A tryptophan in a loop of AMP nucleosidase from Pseudomonadota was the most distinctive residue of the site addressed here by a nanobody. All structures and changes in binding described below were computed, and none was measured.

Target sequence: MFTNYTRYVDEFVRWGCSQILDPDSPYIALSCAGGIWITAETEAPEEAISDLAWKKHQMPAWHLVTADGQGITLVNIGVGPSNAKTICDHLAVLRPDVWLMIGHCGGLRESQAIGDYVLAHAYLRDDHVLDAVLPPDIPIPSIAEVQRALYDATKAVSGMPGEEVKQRLRTGTVVTTDDRNWELRYSASALRFNLSRAVAIDMESATIAAQGYRFRVPYGTLLCVSDKPLHGEN

Starting nanobody: QVQLQESGGGLVQPGGSLRLSCAASGTLFFLVGMGWYRQAPGKERELVASITFDGRIEYAESVEGRFTISRDNVKNTLYLQMNSLKPEDTAMYYCRDNRFGSWGQGTQVTVSS

Computed backbone of the complex, before any changes:
């Protein structure tokens, strides 16, 4: 899993710590940078996790592993397509079963609220970083099994009944841009975004999906609206 | 699924030595704590020695100074070096995975003159 939000890393690590301490859980260890391993046998594992200097590192990674060597990796990639591309280039060598973008976005529709979810079913590439190796006109299809899994996970974790989840989960096109100041030039891009029927904008999601497509790694994107740049909500 | 296989038991004279081995499979051995236990006839199974995944060791008082627990994370093997053996050390010896509580089948150690 990839994220552009530091608090999702903190949540993953806290949840991972609860898993390694649970005797009924298949997860036995957490790992972070430097080959450091944390298990239920680690003295004060929650304090050891909280005291690690890894939070100061650029793009920290955490691994939550089972006894048979399966697991979940979360990487904080920071912001931008170049970071997303570079991390995917490295992780593709490991042949992961799936990779997911889980992060924050700008909501582009008036009917969206801060805290609403976005499930990407299509990507508008305004990220440029892969254009030399994957032309922008090549379609990047959604993956039905991943889309269903992300929908079901949102329903299970949000604490809302399925019909209420549908009110707060928007399925649509995600725009990924390489311009941190895109809002200053939005009127120049407004037609392109409107024609794509974009519901969200970020700086990583289409890059990760395009890399998944290029490396034949199944991909998906689930975002949370953190701001509404077109409607004066920041 | 964790699988544990003990070996190296046998008959030995008092004051002799034995080295027990426990081969582990079906787990990332280097991430789990391990222990040696023993059970004499008519007695409860007792801890002999334990080692955490990161190498912290505990011994039963009755064996401290005579027994040495060790692990080889490359070979996925737990060891118990038993020196200065006494008739009271006669028991079935078991290795145990401390995370999941799995047991081996055991290896018999008999100390008699």

Residues are numbered sequentially along each chain, not by an antibody scheme. In the starting model, Phe30 and Leu31 of the binder's CDR1 and Phe53 of its CDR2 gathered around that tryptophan, Trp37. CDR2 also engaged target Glu41, while CDR3 lay against target Ile28 and hydrogen-bonded to the preceding loop. Each candidate was compared with its parent, the best design up to that point.

The first candidate carried isoleucine in place of Val32, a CDR1 residue that only grazed target Ile28 and Glu41. Its predicted binding surpassed that of the parent. The isoleucine settled against target Ile28, suggesting that the extra carbon closed a small gap between hydrophobic side chains. This candidate became the parent.

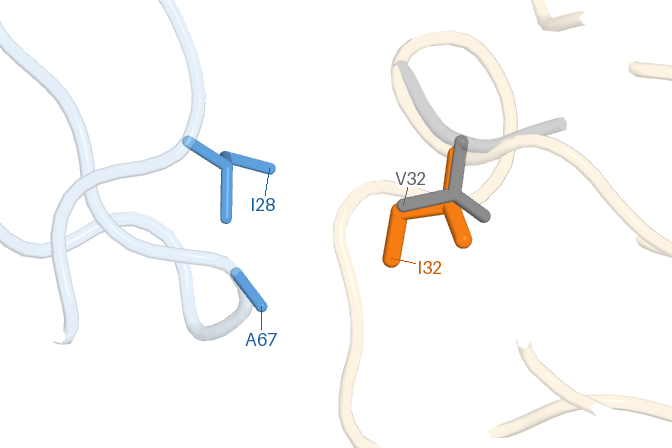
Isoleucine (orange) in place of binder Val32 (gray), with target Ile28 and Ala67 in blue. The close-ups each come from a single predicted structure, whose polar contacts are dashed; the text goes by what most predictions agree on, which may be fewer bonds.

In CDR3, lysine was tried in place of Arg99, which hydrogen-bonded to the target backbone at Asp22, Pro23, Ser25 and Tyr27 and rested on Pro23 and Ile28. The modelled nanobody ended up binding about as well as before. Lysine bonded to the target backbone at Gln19, Ile20, Asp22 and Tyr27 and still met Ile28. Elsewhere, binder Thr27 gained hydrogen bonds while Phe30 and Phe100 lost packing. Either long, cationic donor apparently suited the backbone carbonyls here, and arginine was retained.

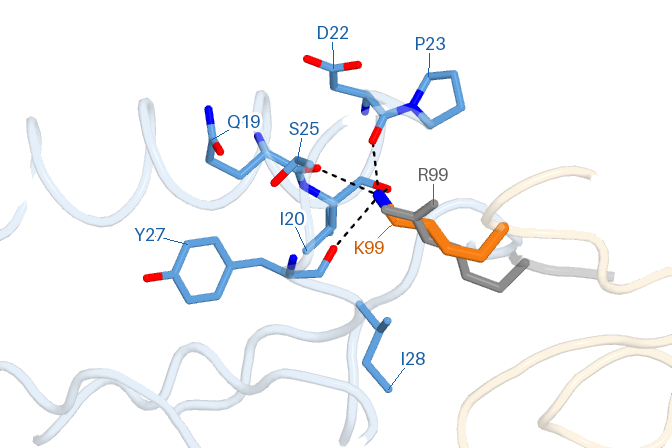
Lysine in place of binder Arg99, with target Gln19, Ile20, Asp22, Pro23, Ser25, Tyr27 and Ile28.

The next mutation put valine in place of Phe53, whose ring lay against target Trp37, Thr39 and Glu41 while its backbone bonded to Glu41. With this change, the nanobody was expected to bind worse. Valine kept the hydrogen bond but packed only against Thr39, and the bonds from binder Gly33 to target Glu41 and binder Arg99 to target Pro23 disappeared. The short side chain probably could not span the surface covered by the ring, so phenylalanine stayed.

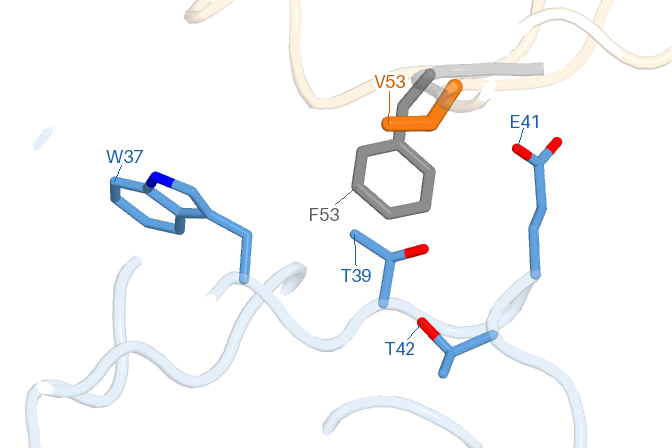
Valine in place of binder Phe53, with target Trp37, Thr39, Glu41 and Thr42.

Isoleucine was then evaluated in place of Thr52, a CDR2 residue resting on target Glu41. This candidate was predicted to bind more weakly than the parent and was set aside. Isoleucine still touched Glu41, and binder Thr27 and Leu28 gained contacts, but Phe30 parted from target Trp37 and Phe100 from target Ala67. A larger, nonpolar group beside the glutamate may have shifted the binder's seating.

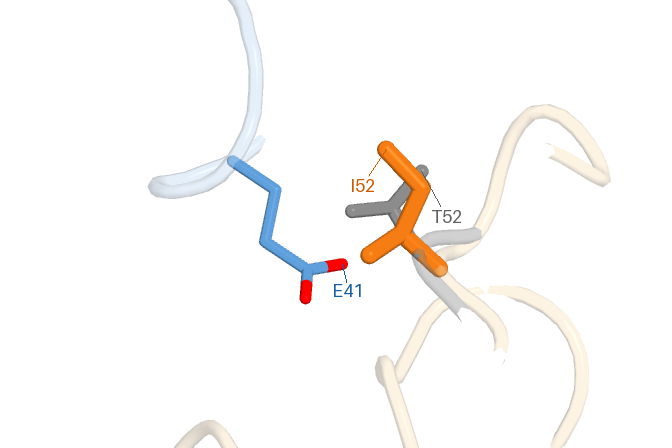
Isoleucine in place of binder Thr52, with target Glu41.

Another candidate had phenylalanine in place of Leu31, which nestled among target Ile28, Ala29 and Trp37. Its computed affinity sank far below the parent's. No reliable pose emerged, so new contacts could not be assigned, although a rigid ring may simply have been too large for the space. Leucine was kept.

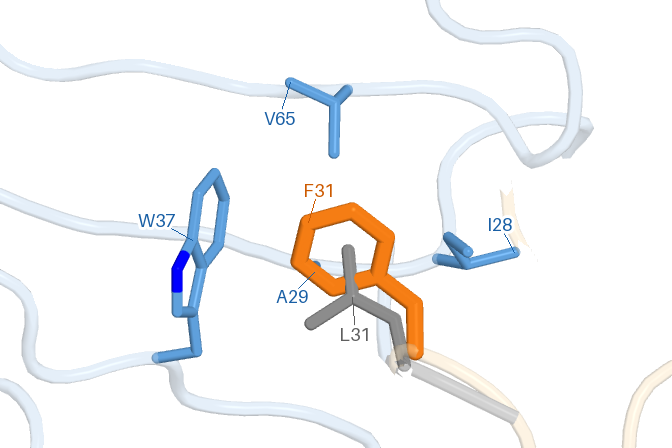
Phenylalanine in place of binder Leu31, overlaid on the parent's pose, with target Ile28, Ala29, Trp37 and Val65.

At the start of CDR1, tyrosine was introduced in place of Gly26, which scarcely reached target Ala67 and Asp68. Predicted binding improved. Tyrosine packed against Ala67, and the neighbouring binder Thr27 gained a main-chain hydrogen bond with Ala67 and contact with Asp68. Binder Leu28 moved its packing from target Ala67 to Val65. A side chain here plausibly added buried surface and steadied a flexible loop. The mutation was carried forward alongside Ile32.

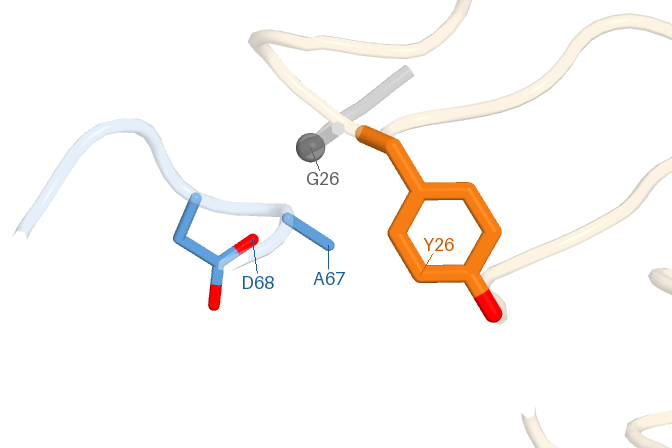
Tyrosine in place of binder Gly26, with target Ala67 and Asp68.

On this new parent, serine was tried in place of Thr52, which still leaned on target Glu41. Modelled binding resembled that of the parent. Serine made only glancing contact with the glutamate, implying that the packing of the threonine methyl contributed little. Threonine remained.

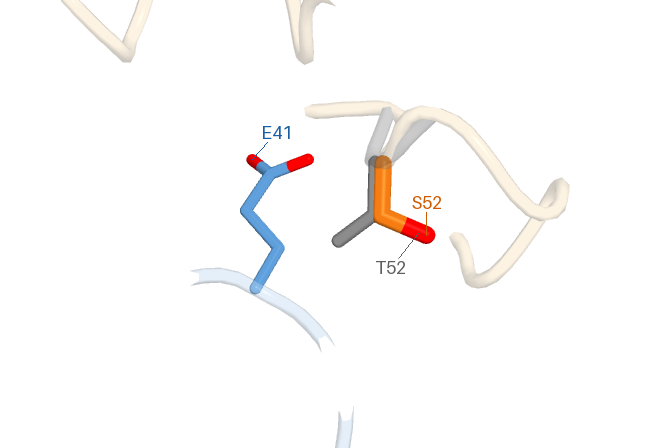
Serine in place of binder Thr52, with target Glu41.

Serine was also put in place of Thr27, the CDR1 residue that shared a main-chain hydrogen bond with target Ala67 and touched Asp68. The candidate ended up with much the same predicted affinity, and the parent stood. Serine preserved both interactions and added a hydrogen bond to the Asp68 backbone, with no evident benefit. This position seemed to act largely through its main chain, which either residue could supply.

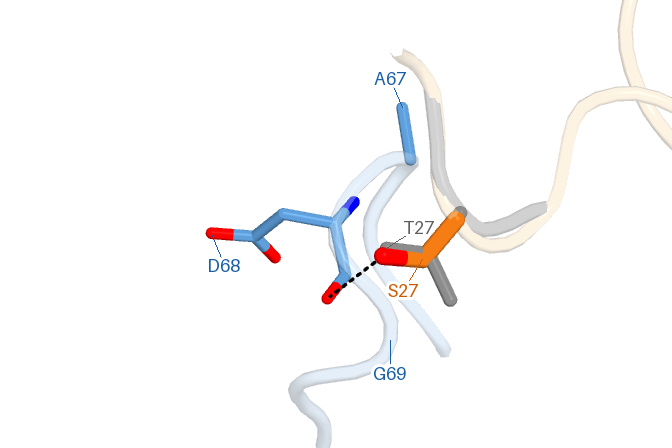
Serine in place of binder Thr27, with target Ala67, Asp68 and Gly69.

A further mutation installed glutamate in place of Thr52, the binder residue lying against target Glu41. The nanobody was then expected to bind far worse, and the mutation was dropped. The complex could not be modelled with confidence, but repulsion between neighbouring carboxylates was a likely cause. Together with the isoleucine and serine results, this suggested a preference for a small, uncharged residue.

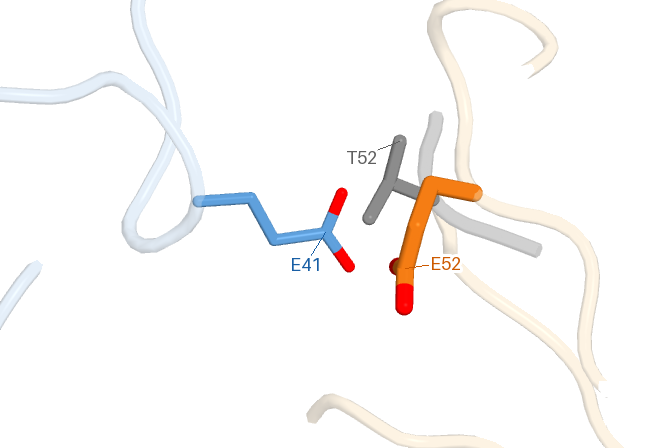
Glutamate in place of binder Thr52, with target Glu41.

Valine was evaluated in place of Tyr26, which lay on target Ala67. This candidate was computed to bind as strongly as the parent. Valine also covered Ala67, and binder Leu28 regained packing there, although binder Thr27 lost its main-chain bond to that residue. A modest nonpolar side chain thus appeared sufficient against the alanine. With nothing gained, tyrosine was retained.

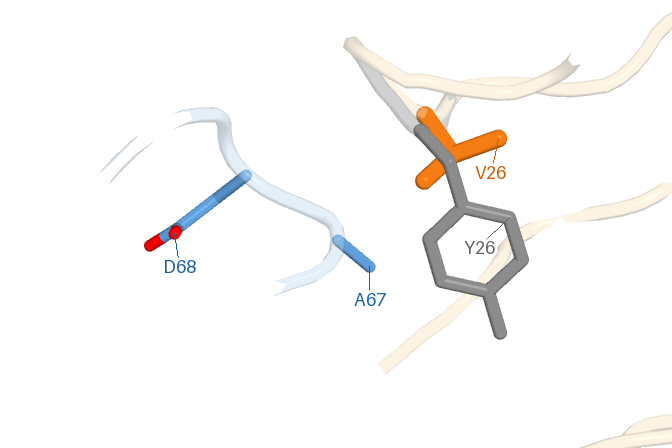
Valine in place of binder Tyr26, with target Ala67 and Asp68.

The same contact with target Ala67 was involved when asparagine was put in place of Tyr26. Predicted affinity fell below that of the parent, which was kept. Asparagine still met Ala67, binder Leu28 gained packing there, and binder Phe100 traded target Ala67 for Pro26. These contacts did not clearly explain the loss, though a polar amide may have been a poorer partner for the alanine methyl than tyrosine or valine.

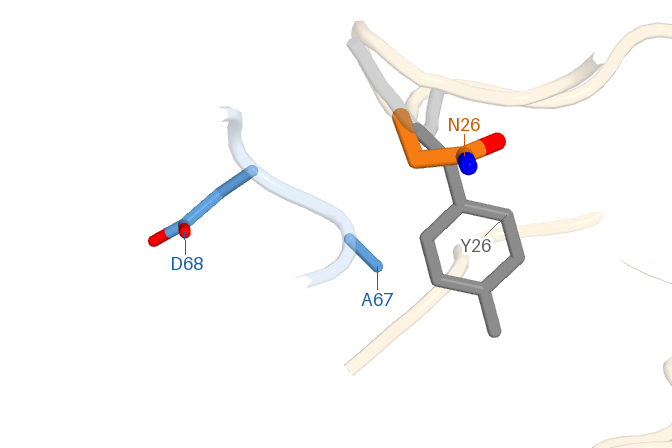
Asparagine in place of binder Tyr26, with target Ala67 and Asp68.

Further along CDR1, proline was tried in place of Ile32, which sat against target Ile28. Predicted binding deteriorated sharply, and isoleucine stayed. There was no trustworthy pose to inspect. Proline restricts the backbone and lacks an amide hydrogen, so it may have distorted a stretch that accommodated both valine and isoleucine.

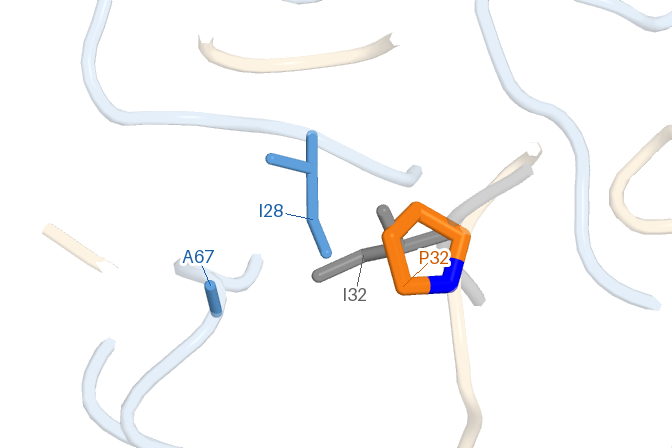
Proline in place of binder Ile32, overlaid on the parent's pose, with target Ile28 and Ala67.

The adjacent position received histidine in place of Gly33, whose backbone hydrogen-bonded to target Glu41. Computed binding trailed that of the parent by a wide margin, and the binder's placement was uncertain. A bulky side chain probably obstructed the close approach to the glutamate that glycine allowed. The mutation was not kept.

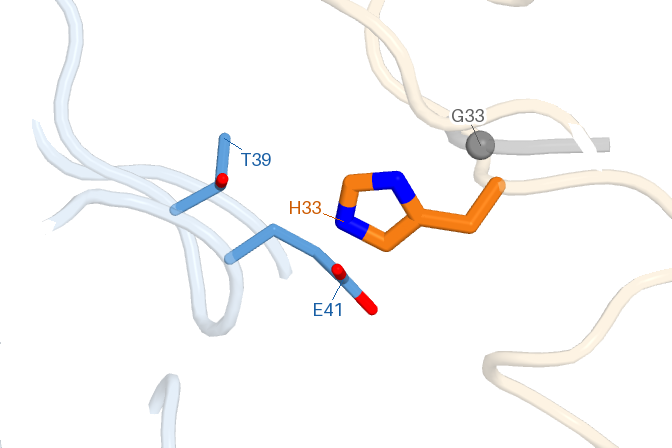
Histidine in place of binder Gly33, with target Thr39 and Glu41.

Methionine was next introduced in place of Leu31, the binder residue bridging target Ile28, Ala29 and Trp37. The nanobody ended up with far weaker predicted binding, so leucine remained. Methionine reached Ala29 and Trp37 but not Ile28. Hydrogen bonds from binder Gly33 to target Glu41 and binder Arg99 to target Pro23 were lost, and a new salt bridge from binder Arg56 to target Glu43 did not compensate. Since phenylalanine had also fared badly, the site seemed to require leucine's branched shape as well as its hydrophobicity.

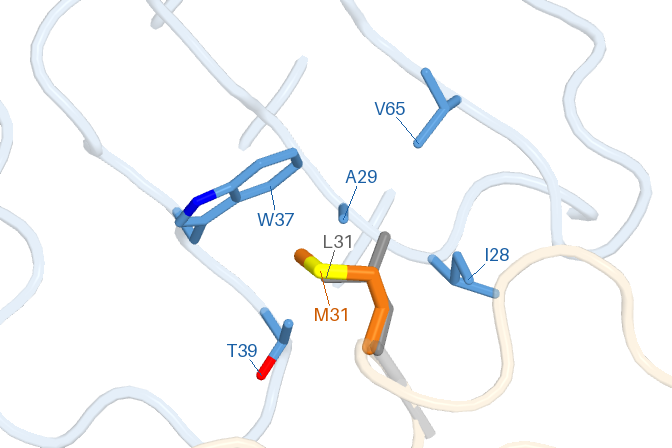
Methionine in place of binder Leu31, with target Ile28, Ala29, Trp37, Thr39 and Val65.

Aspartate was put in place of Leu28, a CDR1 residue that lay across target Val65 and Gly69 and shared a main-chain hydrogen bond with Ala67. With this mutation, the nanobody was expected to bind much worse, and the parent was retained. No dependable pose was obtained. Aspartate presumably gave up hydrophobic packing while bringing a charge, costly to strip of water, up to a nonpolar patch.

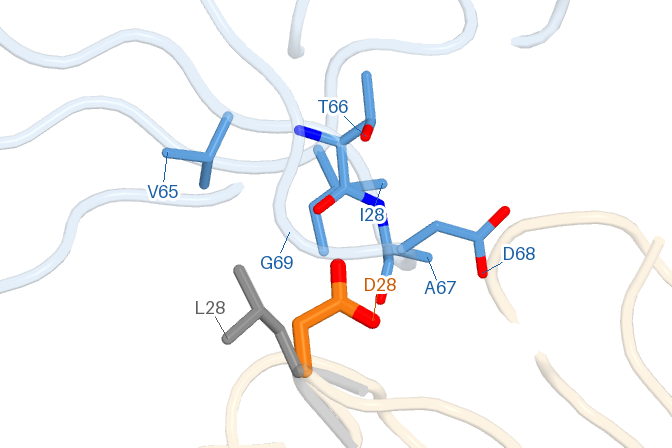
Aspartate in place of binder Leu28, overlaid on the parent's pose, with target Ile28, Val65, Thr66, Ala67, Asp68 and Gly69.

The best design overall combined tyrosine in place of Gly26 with isoleucine in place of Val32. It was predicted to bind far better than the starting nanobody, and its interface was modelled with moderate confidence.

Final nanobody: QVQLQESGGGLVQPGGSLRLSCAASYTLFFLIGMGWYRQAPGKERELVASITFDGRIEYAESVEGRFTISRDNVKNTLYLQMNSLKPEDTAMYYCRDNRFGSWGQGTQVTVSS

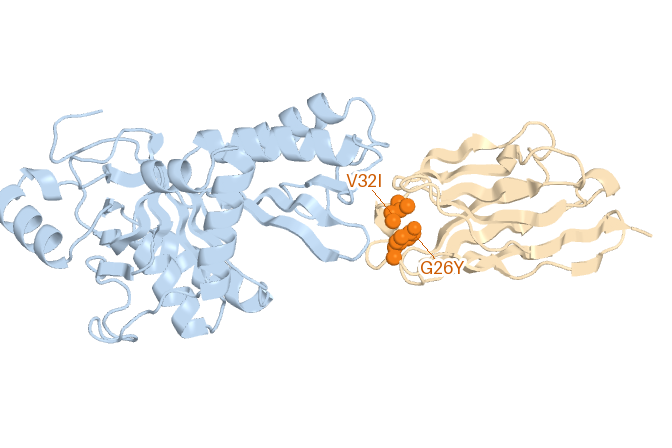
The final complex, with the target in pale blue, the binder in pale orange, and the side chains of binder Tyr26 and Ile32 as orange spheres.

The predictions favored a binder whose CDR1 fitted closely to the target's nonpolar surface. That meant leucine at position 31 among target Ile28, Ala29 and Trp37, isoleucine at 32 against target Ile28, leucine at 28 over target Val65, and tyrosine or valine at 26 against target Ala67. In CDR2, they favored the broad ring of Phe53 beside target Trp37. Near target Glu41, small, uncharged binder residues did best: glycine at 33 and threonine or serine at 52. Binder positions that bonded to the target's backbone tolerated conservative exchange, accepting threonine or serine at 27 and arginine or lysine at 99.

The binder changes to avoid, on these predictions, were above all negative charge at 28 or 52, phenylalanine or methionine at 31, proline at 32 and bulk at 33. Smaller but clear penalties accompanied a short side chain at 53, a larger hydrophobic one at 52, and glycine or a polar amide at 26.